# Reading a charged, aromatic helical face: a nanobody against a NIPSNAP family protein

Let's begin with the chemical problem. Our target is a NIPSNAP family containing protein from Roseobacter, and the surface in question is built from helices. Acids (Asp16, Glu19, Glu74) lie near arginines (Arg20, Arg23), with aromatic rings (Tyr21, Phe24, Tyr27, Phe81) and small alanines (Ala73, Ala77, Ala78) among them. A binder here has to satisfy charges of both signs and still cover greasy surface. Every structure and every outcome you'll hear about is computed; nothing has been measured.

The target sequence: MITCTVRYEIDPAKLDAFERYARFWLYKIPAMGGTHHGYHMPHEGPNDIAYCHFSFPSLAAYEDYRARMWEDAECLAAYAFATETQCIRRYDRSFTRPVLDGKTPAELGLM

The binder is a nanobody, numbered sequentially along the chain shown. Its starting sequence: QVQLVESGGGLVQPGRSLRLSCAASGYKLSYIIPAWYRQAPGKQRELVASINIIGYERYADSVKGRFTISRDNGKNTVYLQMNSLKPEDTAVYYCNVRYGKYWGQGTQVTVSS

In silico complex, binder last:
Amino acid sequence: MITCTVRYEIDPAKLDAFERYARFWLYKIPAMGGTHHGYHMPHEGPNDIAYCHFSFPSLAAYEDYRARMWEDAECLAAYAFATETQCIRRYDRSFTRPVLDGKTPAELGLM
Amino acid sequence: QVQLVESGGGLVQPGRSLRLSCAASGYKLSYIIPAWYRQAPGKQRELVASINIIGYERYADSVKGRFTISRDNGKNTVYLQMNSLKPEDTAVYYCNVRYGKYWGQGTQVTVSS
């Protein structure tokens, strides 16, 4: 399993628009074969930084998801929404190997 | 707790129009995917229309071009404008704000000559 982490630099005047964008991906990524671990909005600290985490079984599965995403009318509409609202100033993607590997702590014998 | 109140149903002649409303309380409709479903007697409930969080609309083929879903975030209300109604549109119409886990009582739409 591989986890994508996205760090977003957002416009703090447009937190509502960004949260709507985030809520779209919360349902869409699972619908396209991923596992979403959530979005984290600014609360205390920087007022303009958010994170999300989601996983696919492999980098190959992620590549397939990206190709399908660019052909999907809803996904294209989500990118248009983000462009139109200007809620995202910049973002970075990174990929890590999750220690839980899609299991609970109990399934790993840690409880 | 999310409560959904459907309204606007009734008896109408073919070719006429109705507008259904779904008022929600306890939750922001702008943060979810509201949808209209319908169920005719003896049939399974079917998706009629949905509007996603960012405003992308989906329609069943049988209602494309005749029905329009919309959302007023200020009133926390979702609408279904139903034009050119046909007898096959007769059903109980349901508003759903989550993936089918919560169902209201619905509103009856009857289209007959």

This starting design is our first parent, and it has no trustworthy modelled pose on the target. Each design changes the current parent, and a change is carried forward only if the prediction improves.

## Design 1: I33T

We start in CDR1, where Ile33 becomes threonine. The predicted affinity of the I33T variant, set against the parent, comes out behind, so isoleucine stays. Threonine is smaller and more polar, but neither version is placed reliably against the target. We have no contacts to compare, and the result stays unexplained.

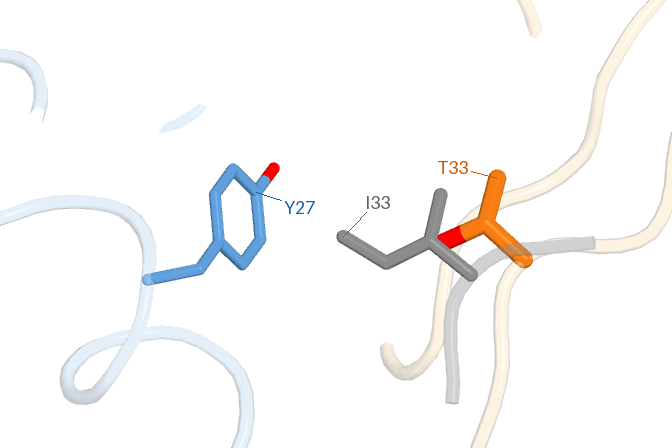
Close-up of I33T with target residue Tyr27; the old side chain is gray, the new one orange and the target blue. These views use one predicted model apiece and draw its polar contacts as dashes; the description keeps to bonds found in a majority of the models.

## Design 2: Y31L

Two positions earlier in CDR1, Tyr31 becomes leucine. Scoring of Y31L against the target places it below the parent, again as a prediction, and the tyrosine is kept. The change removes an aromatic ring and its hydroxyl and leaves a purely greasy side chain. With no dependable pose before or after, we can't say which loss matters.

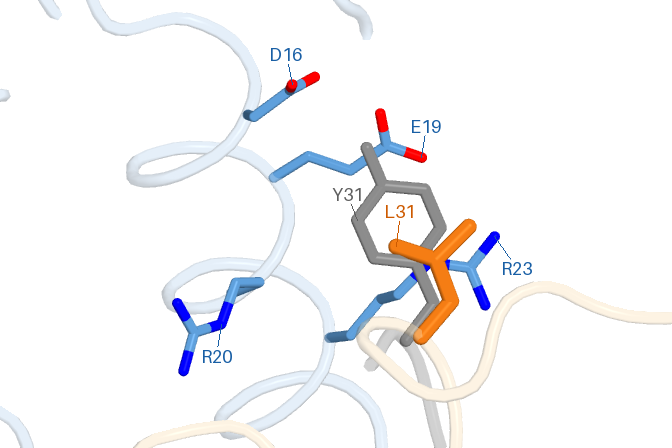
Close-up of Y31L with target residues Asp16, Glu19, Arg20 and Arg23.

## Design 3: I53V and G55D

Now two changes arrive together in CDR2: Ile53 becomes valine and Gly55 becomes aspartate. The predicted outcome is a gain of affinity, and a large one, so this pair becomes the new parent.

The model now has a confident pose. Val53 makes a hydrogen bond from its backbone to the target's Arg20 and rests against Arg23 and Phe24. Asp55 forms a salt bridge with Arg20, a natural match of opposite charges. Since the changes come as a pair, we can't divide the credit between them.

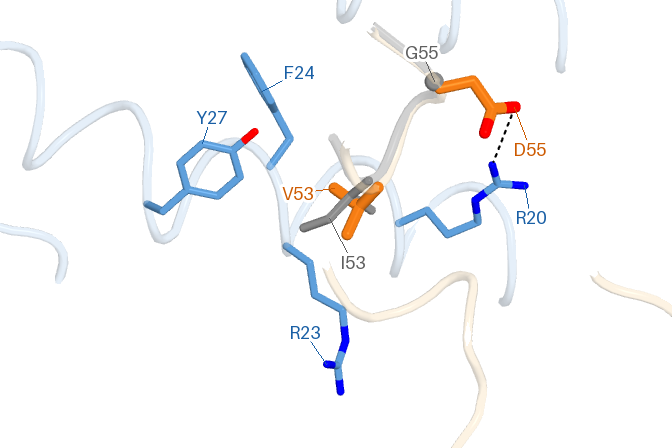
Close-up of I53V and G55D with target residues Arg20, Arg23, Phe24 and Tyr27.

## Design 4: Y31Q

Back to position 31, this time with a pose to read. Tyr31 becomes glutamine, and the variant loses affinity in the prediction; the parent stands.

In the parent, Tyr31 hydrogen-bonds to the target's Asp16 and Glu19, lies against Glu19, Arg20 and Arg23, and offers a backbone hydrogen bond to Arg23. Gln31 keeps only the packing on Arg23, and the neighbouring Lys28 loses its salt bridge with Asp16. A likely reason is that glutamine, with no ring, covers much less of this surface.

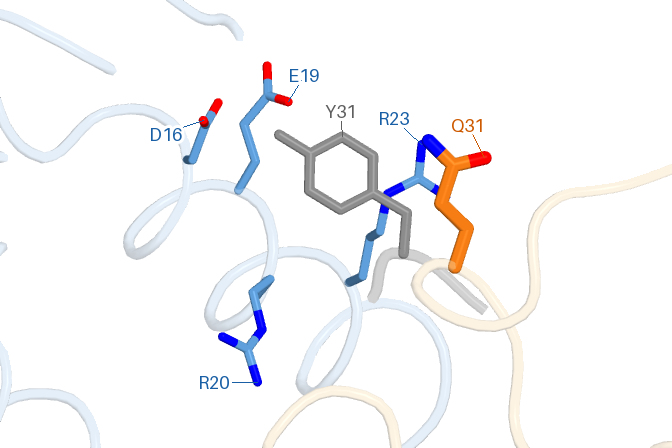
Close-up of Y31Q with target residues Asp16, Glu19, Arg20 and Arg23.

## Design 5: K28L

That neighbour is next: Lys28, also in CDR1, becomes leucine. What we model here appears to impair binding to the target, and lysine is retained.

Lys28 pairs with the target's Asp16 in a salt bridge. Leu28 finds no stable partner, and Tyr31 also loses its hydrogen bond to Glu19. The probable explanation is charge: leucine has none to offer an acid.

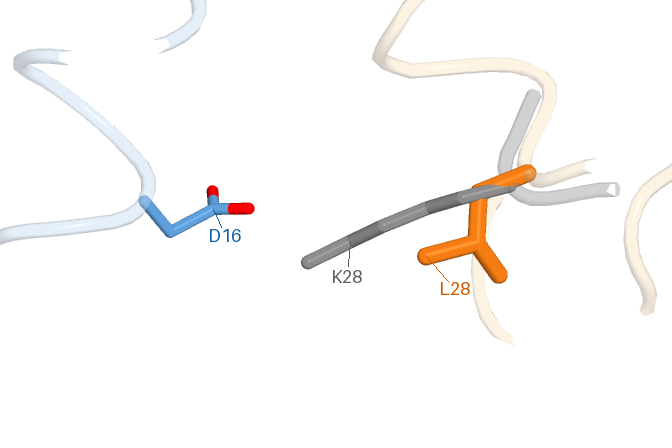
Close-up of K28L with target residue Asp16.

## Design 6: Y99K

We move to CDR3, where Tyr99 becomes lysine. Placed in the parent, Y99K favorably shifts predicted binding to the target, so it is carried forward.

Here is the puzzle: neither Tyr99 nor Lys99 holds a lasting contact with the target. An aromatic side chain is swapped for a charged one away from the modelled interface, and the contacts offer no reason for the gain.

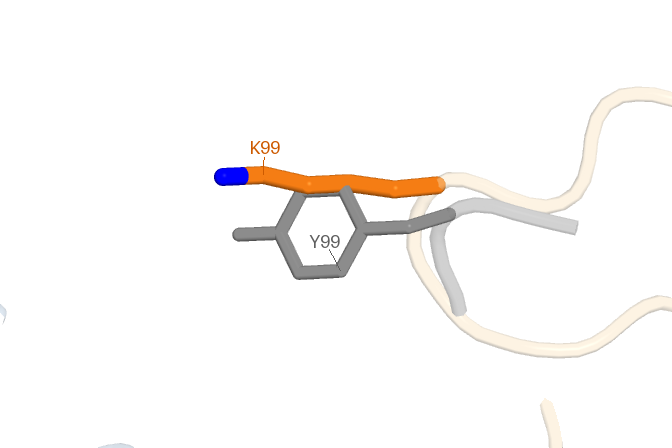
Close-up of Y99K, with no target residue close enough to be drawn.

## Design 7: Y56A

In CDR2, Tyr56 becomes alanine. The predicted affinity of this variant, set against the parent, comes out behind, and the tyrosine remains.

Tyr56 lies across the target's Ala73, Glu74 and Ala77. Ala56 makes only a marginal contact with Ala77, and the binder's Arg58 no longer packs against Glu74. The loss probably reflects size: alanine is too small to cover this patch.

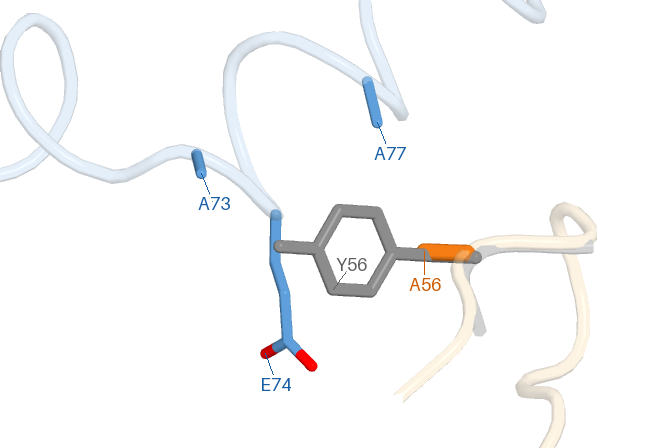
Close-up of Y56A with target residues Ala73, Glu74 and Ala77.

## Design 8: D55Q

Asp55, one half of the pair from design 3, now becomes glutamine on its own. Scoring places D55Q below the parent, so the prediction favors keeping the aspartate.

Asp55 holds the target's Arg20 through a salt bridge, while Gln55 only grazes that arginine. Glutamine is polar but neutral, and the missing negative charge is the likely cause. This tests the aspartate separately from Val53, and suggests that it contributes in its own right.

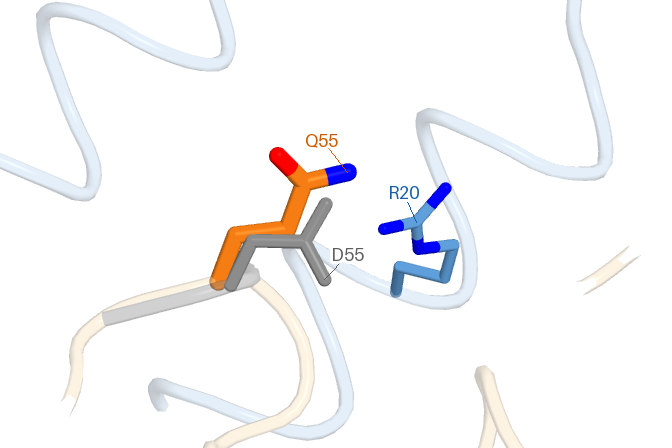
Close-up of D55Q with target residue Arg20.

## Design 9: Y31G

Tyr31 becomes glycine, which takes the side chain away altogether. The predicted outcome is a loss of affinity, and the parent is unchanged.

In the current parent, Tyr31 packs on Asp16 as well as Glu19, Arg20 and Arg23, alongside its hydrogen bonds to the two acids. Gly31 keeps just the backbone hydrogen bond to Arg23. Lys28 loses its salt bridge with Asp16, and Ser30 its packing on Arg20. It seems the backbone contact alone can't make up for the missing side-chain surface.

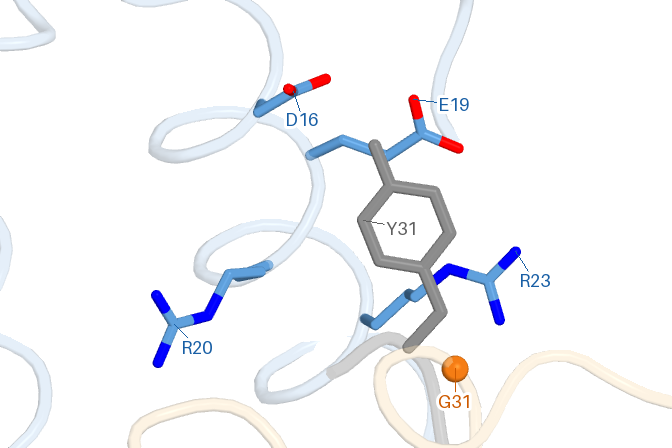
Close-up of Y31G with target residues Asp16, Glu19, Arg20 and Arg23.

## Design 10: S30T and Y56M

Another pair: Ser30 in CDR1 becomes threonine, and Tyr56 in CDR2 becomes methionine. The double variant loses affinity in the prediction, by a wide margin, and neither change is kept.

Thr30 has a weaker hold on the target's Arg20 than Ser30 does. Met56 still covers Glu74 and Ala77 but gives up Ala73. Two close approaches of like charge also disappear, Arg58 with the binder's own Lys28 and Arg71 with the target's Arg20, which ought to help. The contacts therefore don't account for so large a drop, and we can't assign it to either change.

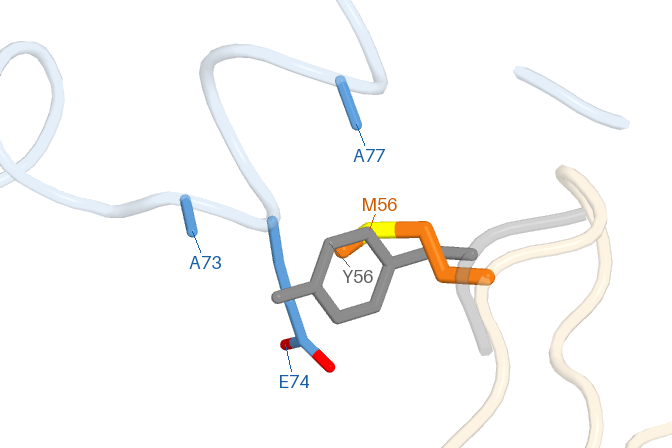
Close-up of Y56M with target residues Ala73, Glu74 and Ala77.

## Design 11: V53W

Would a bigger side chain at position 53 help? Val53 becomes tryptophan, and in the model this appears to impair binding to the target. Valine stays.

Trp53 keeps the backbone hydrogen bond to Arg20 and the packing on Arg23 and Phe24, and adds packing on Arg20 and Tyr27. Elsewhere, Ile33 loses its packing on the target's Tyr27, Asn52 its hydrogen bond to that same tyrosine, and Arg58 its packing on Glu74. Perhaps the large ring gains its contacts at its neighbours' expense.

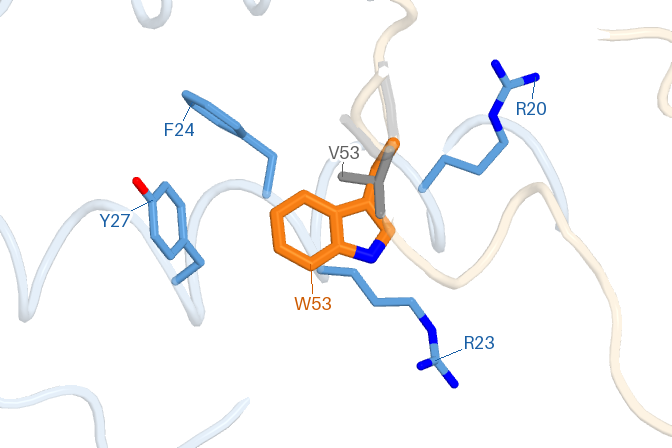
Close-up of V53W with target residues Arg20, Arg23, Phe24 and Tyr27.

## Design 12: I33H

We return to position 33, now with a pose, and Ile33 becomes histidine. Placed in the parent, I33H unfavorably shifts predicted binding, so isoleucine is kept once more.

Ile33 packs on the target's Tyr27, whereas His33 scarcely reaches it. Asn52 loses its hydrogen bond to Tyr27, and Ser30 its packing on Arg20. Histidine is more polar than isoleucine, which may suit it less to lying against an aromatic ring here.

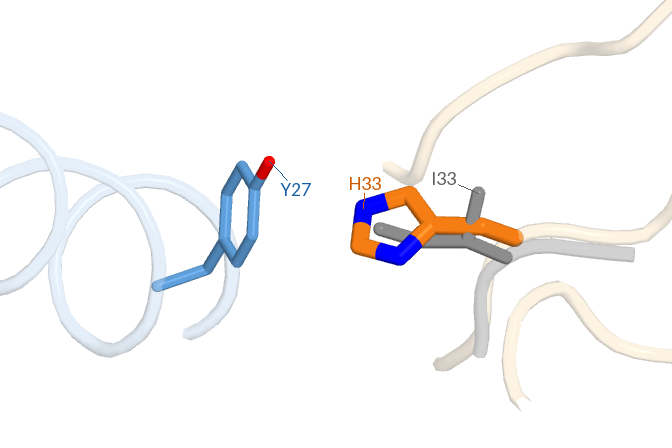
Close-up of I33H with target residue Tyr27.

## Design 13: Y31F

Here is a finer test of Tyr31: phenylalanine keeps the ring and drops only the hydroxyl. The predicted affinity of Y31F, set against the parent, comes out about even, and the parent keeps its tyrosine.

The hydrogen bonds to the target's Asp16 and Glu19 go. The packing on Asp16, Glu19, Arg20 and Arg23 remains, as does the backbone hydrogen bond to Arg23. This suggests that the aromatic surface matters more than the hydroxyl.

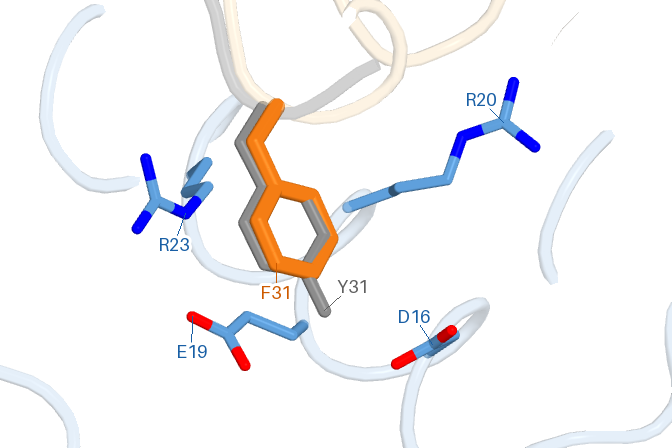
Close-up of Y31F with target residues Asp16, Glu19, Arg20 and Arg23.

## Design 14: V53Y

Another aromatic goes in at position 53, with Val53 becoming tyrosine. Scoring places V53Y below the parent, a predicted loss, and valine holds its place.

Tyr53 keeps all of valine's contacts and adds packing on the target's Arg20 and Tyr27. This time no neighbour loses a contact, so the disruption seen with tryptophan can't be the whole story. The contacts leave this result unexplained.

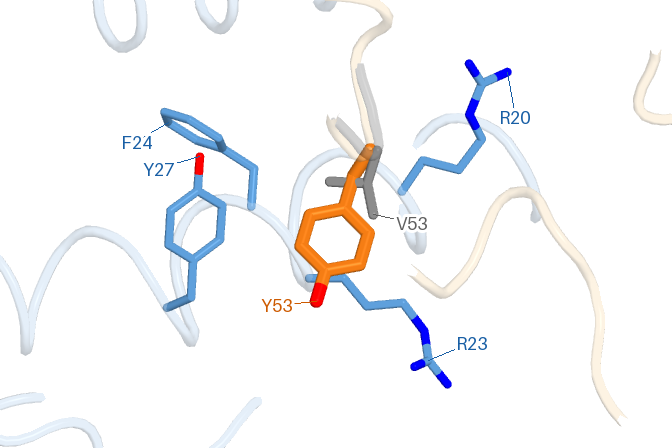
Close-up of V53Y with target residues Arg20, Arg23, Phe24 and Tyr27.

## Design 15: Y31N and V53Y

The same V53Y now comes with a second change, Tyr31 to asparagine. The predicted outcome is a loss of affinity, and a large one; the parent stands.

Asn31 keeps only packing on Arg23. Tyr53 matches valine's contacts without adding to them. Ile33 and Asn52 both lose their hold on the target's Tyr27, though the binder's Arg98 gains a hydrogen bond there. Asparagine is small and has no ring, so lost coverage at position 31 probably contributes, but the two changes can't be fully separated.

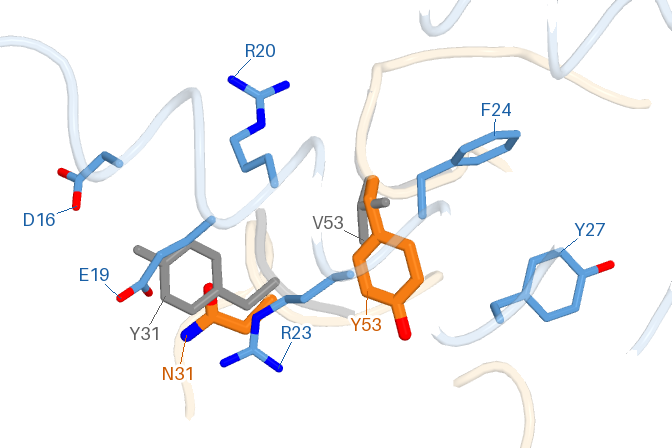
Close-up of V53Y and Y31N with target residues Asp16, Glu19, Arg20, Arg23, Phe24 and Tyr27.

## Design 16: K28H

Lys28 becomes histidine, a side chain that can carry a positive charge but is often neutral. The variant loses affinity in the prediction, and lysine stays.

As with leucine, the salt bridge to the target's Asp16 disappears with no steady contact in its place, and Tyr31 loses its hydrogen bond to Glu19. Lysine's dependable positive charge is the likely difference.

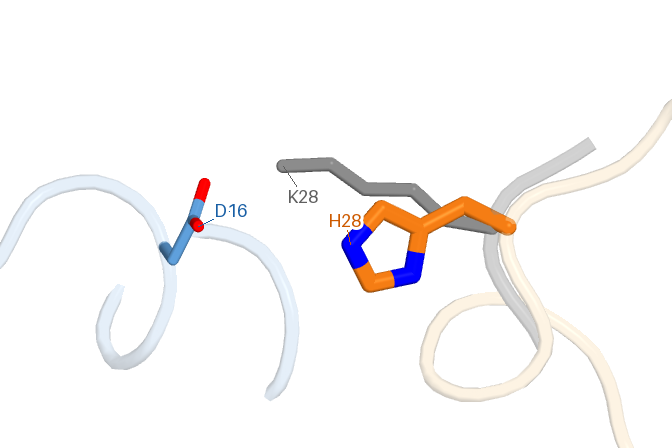
Close-up of K28H with target residue Asp16.

## Design 17: N52E

In CDR2, Asn52 becomes glutamate. What we model here appears to impair binding to the target severely, and asparagine is retained.

Asn52 hydrogen-bonds to the target's Tyr27. Glu52 instead brings its negative charge close to Glu74, where repulsion is the natural suspect. The damage spreads into CDR1: Lys28 loses its salt bridge with Asp16, Ser30 its packing on Arg20, and Tyr31 its backbone hydrogen bond to Arg23.

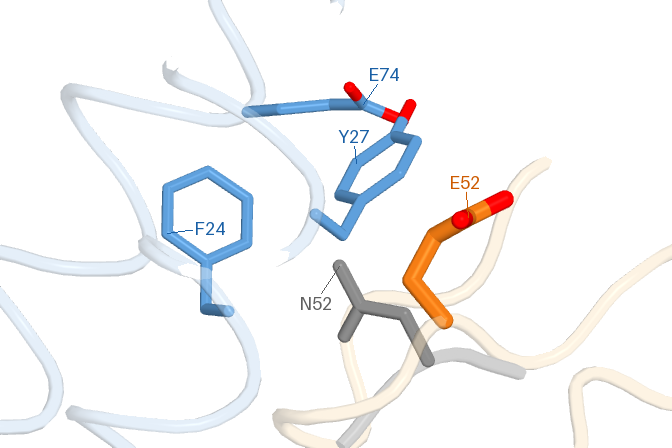
Close-up of N52E with target residues Phe24, Tyr27 and Glu74.

## Design 18: Y31D

One last look at position 31, where Tyr31 becomes aspartate. Placed in the parent, Y31D unfavorably shifts predicted binding, and by a lot, so tyrosine remains.

Asp31 does gain a salt bridge with the target's Arg23, and Ile54 now packs on Arg20. Against that, the ring's broad coverage is gone, along with Lys28's salt bridge, Ser30's packing on Arg20 and Arg58's packing on Glu74. A small acid near Asp16 and Glu19 probably gives up too much for one new ion pair.

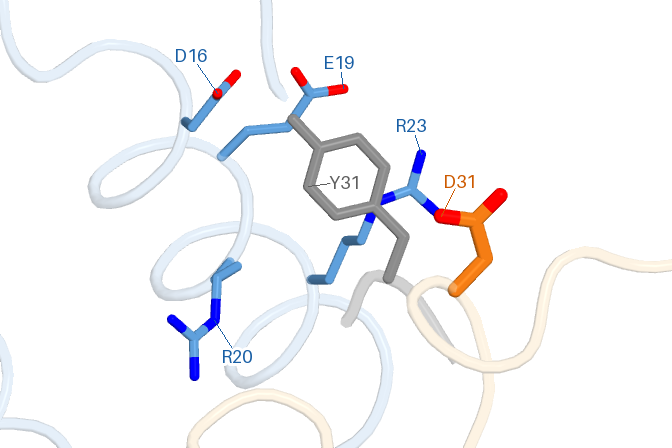
Close-up of Y31D with target residues Asp16, Glu19, Arg20 and Arg23.

## Design 19: I32L

Finally, Ile32 in CDR1 becomes leucine. The predicted affinity of I32L, set against the parent, comes out ahead, and the change is adopted.

Neither side chain holds a steady contact with the target. The two are equally greasy and differ only in shape, so the contacts don't tell us why leucine does better.

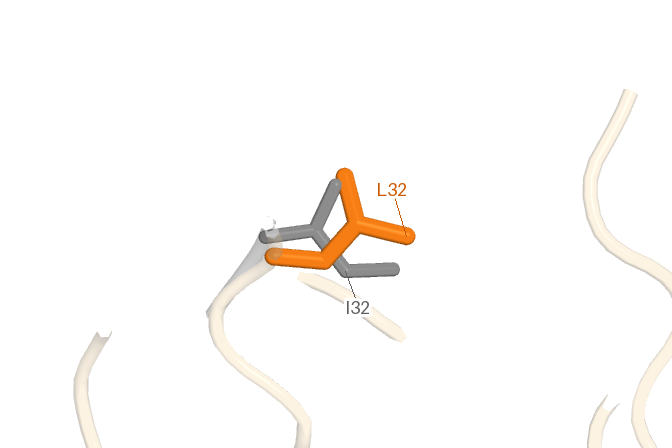
Close-up of I32L, with no target residue close enough to be drawn.

## What this target wants from a binder

The last design is the best overall, predicted to be far better than the start, with a confident modelled interface. It carries I32L, I53V, G55D and Y99K.

The final sequence: QVQLVESGGGLVQPGRSLRLSCAASGYKLSYLIPAWYRQAPGKQRELVASINVIDYERYADSVKGRFTISRDNGKNTVYLQMNSLKPEDTAVYYCNVRKGKYWGQGTQVTVSS

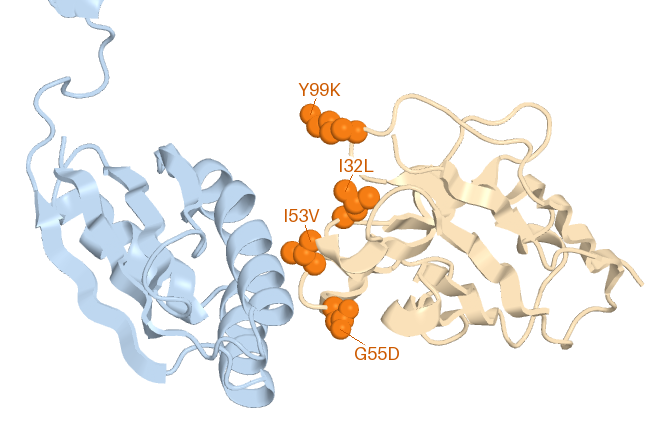
The whole final complex, with the target pale blue, the binder pale orange and the side chains that differ from the start shown as orange spheres.

So what do the predictions favor? Match the charges first. Position 28 wants lysine for Asp16, and position 55 wants aspartate for Arg20; neutral replacements do worse at both. Position 31 wants an aromatic ring over Asp16, Glu19, Arg20 and Arg23. Phenylalanine does about as well as tyrosine, while every non-aromatic tried falls behind.

Position 33 favors greasy isoleucine against Tyr27, and position 52 favors neutral asparagine, which hydrogen-bonds to that tyrosine. Position 53 prefers compact valine to large aromatics, though its advantage over the original isoleucine was never tested alone. Position 56 wants more bulk than alanine over Ala73, Glu74 and Ala77; methionine was tried only alongside S30T, so its own effect is open.

Avoid placing an acid near Glu74, or beside Asp16 and Glu19. Don't assume that more contact means a better design: the aromatics at position 53 argue otherwise. And keep an open mind about Y99K and I32L, two predicted gains that the contacts can't explain.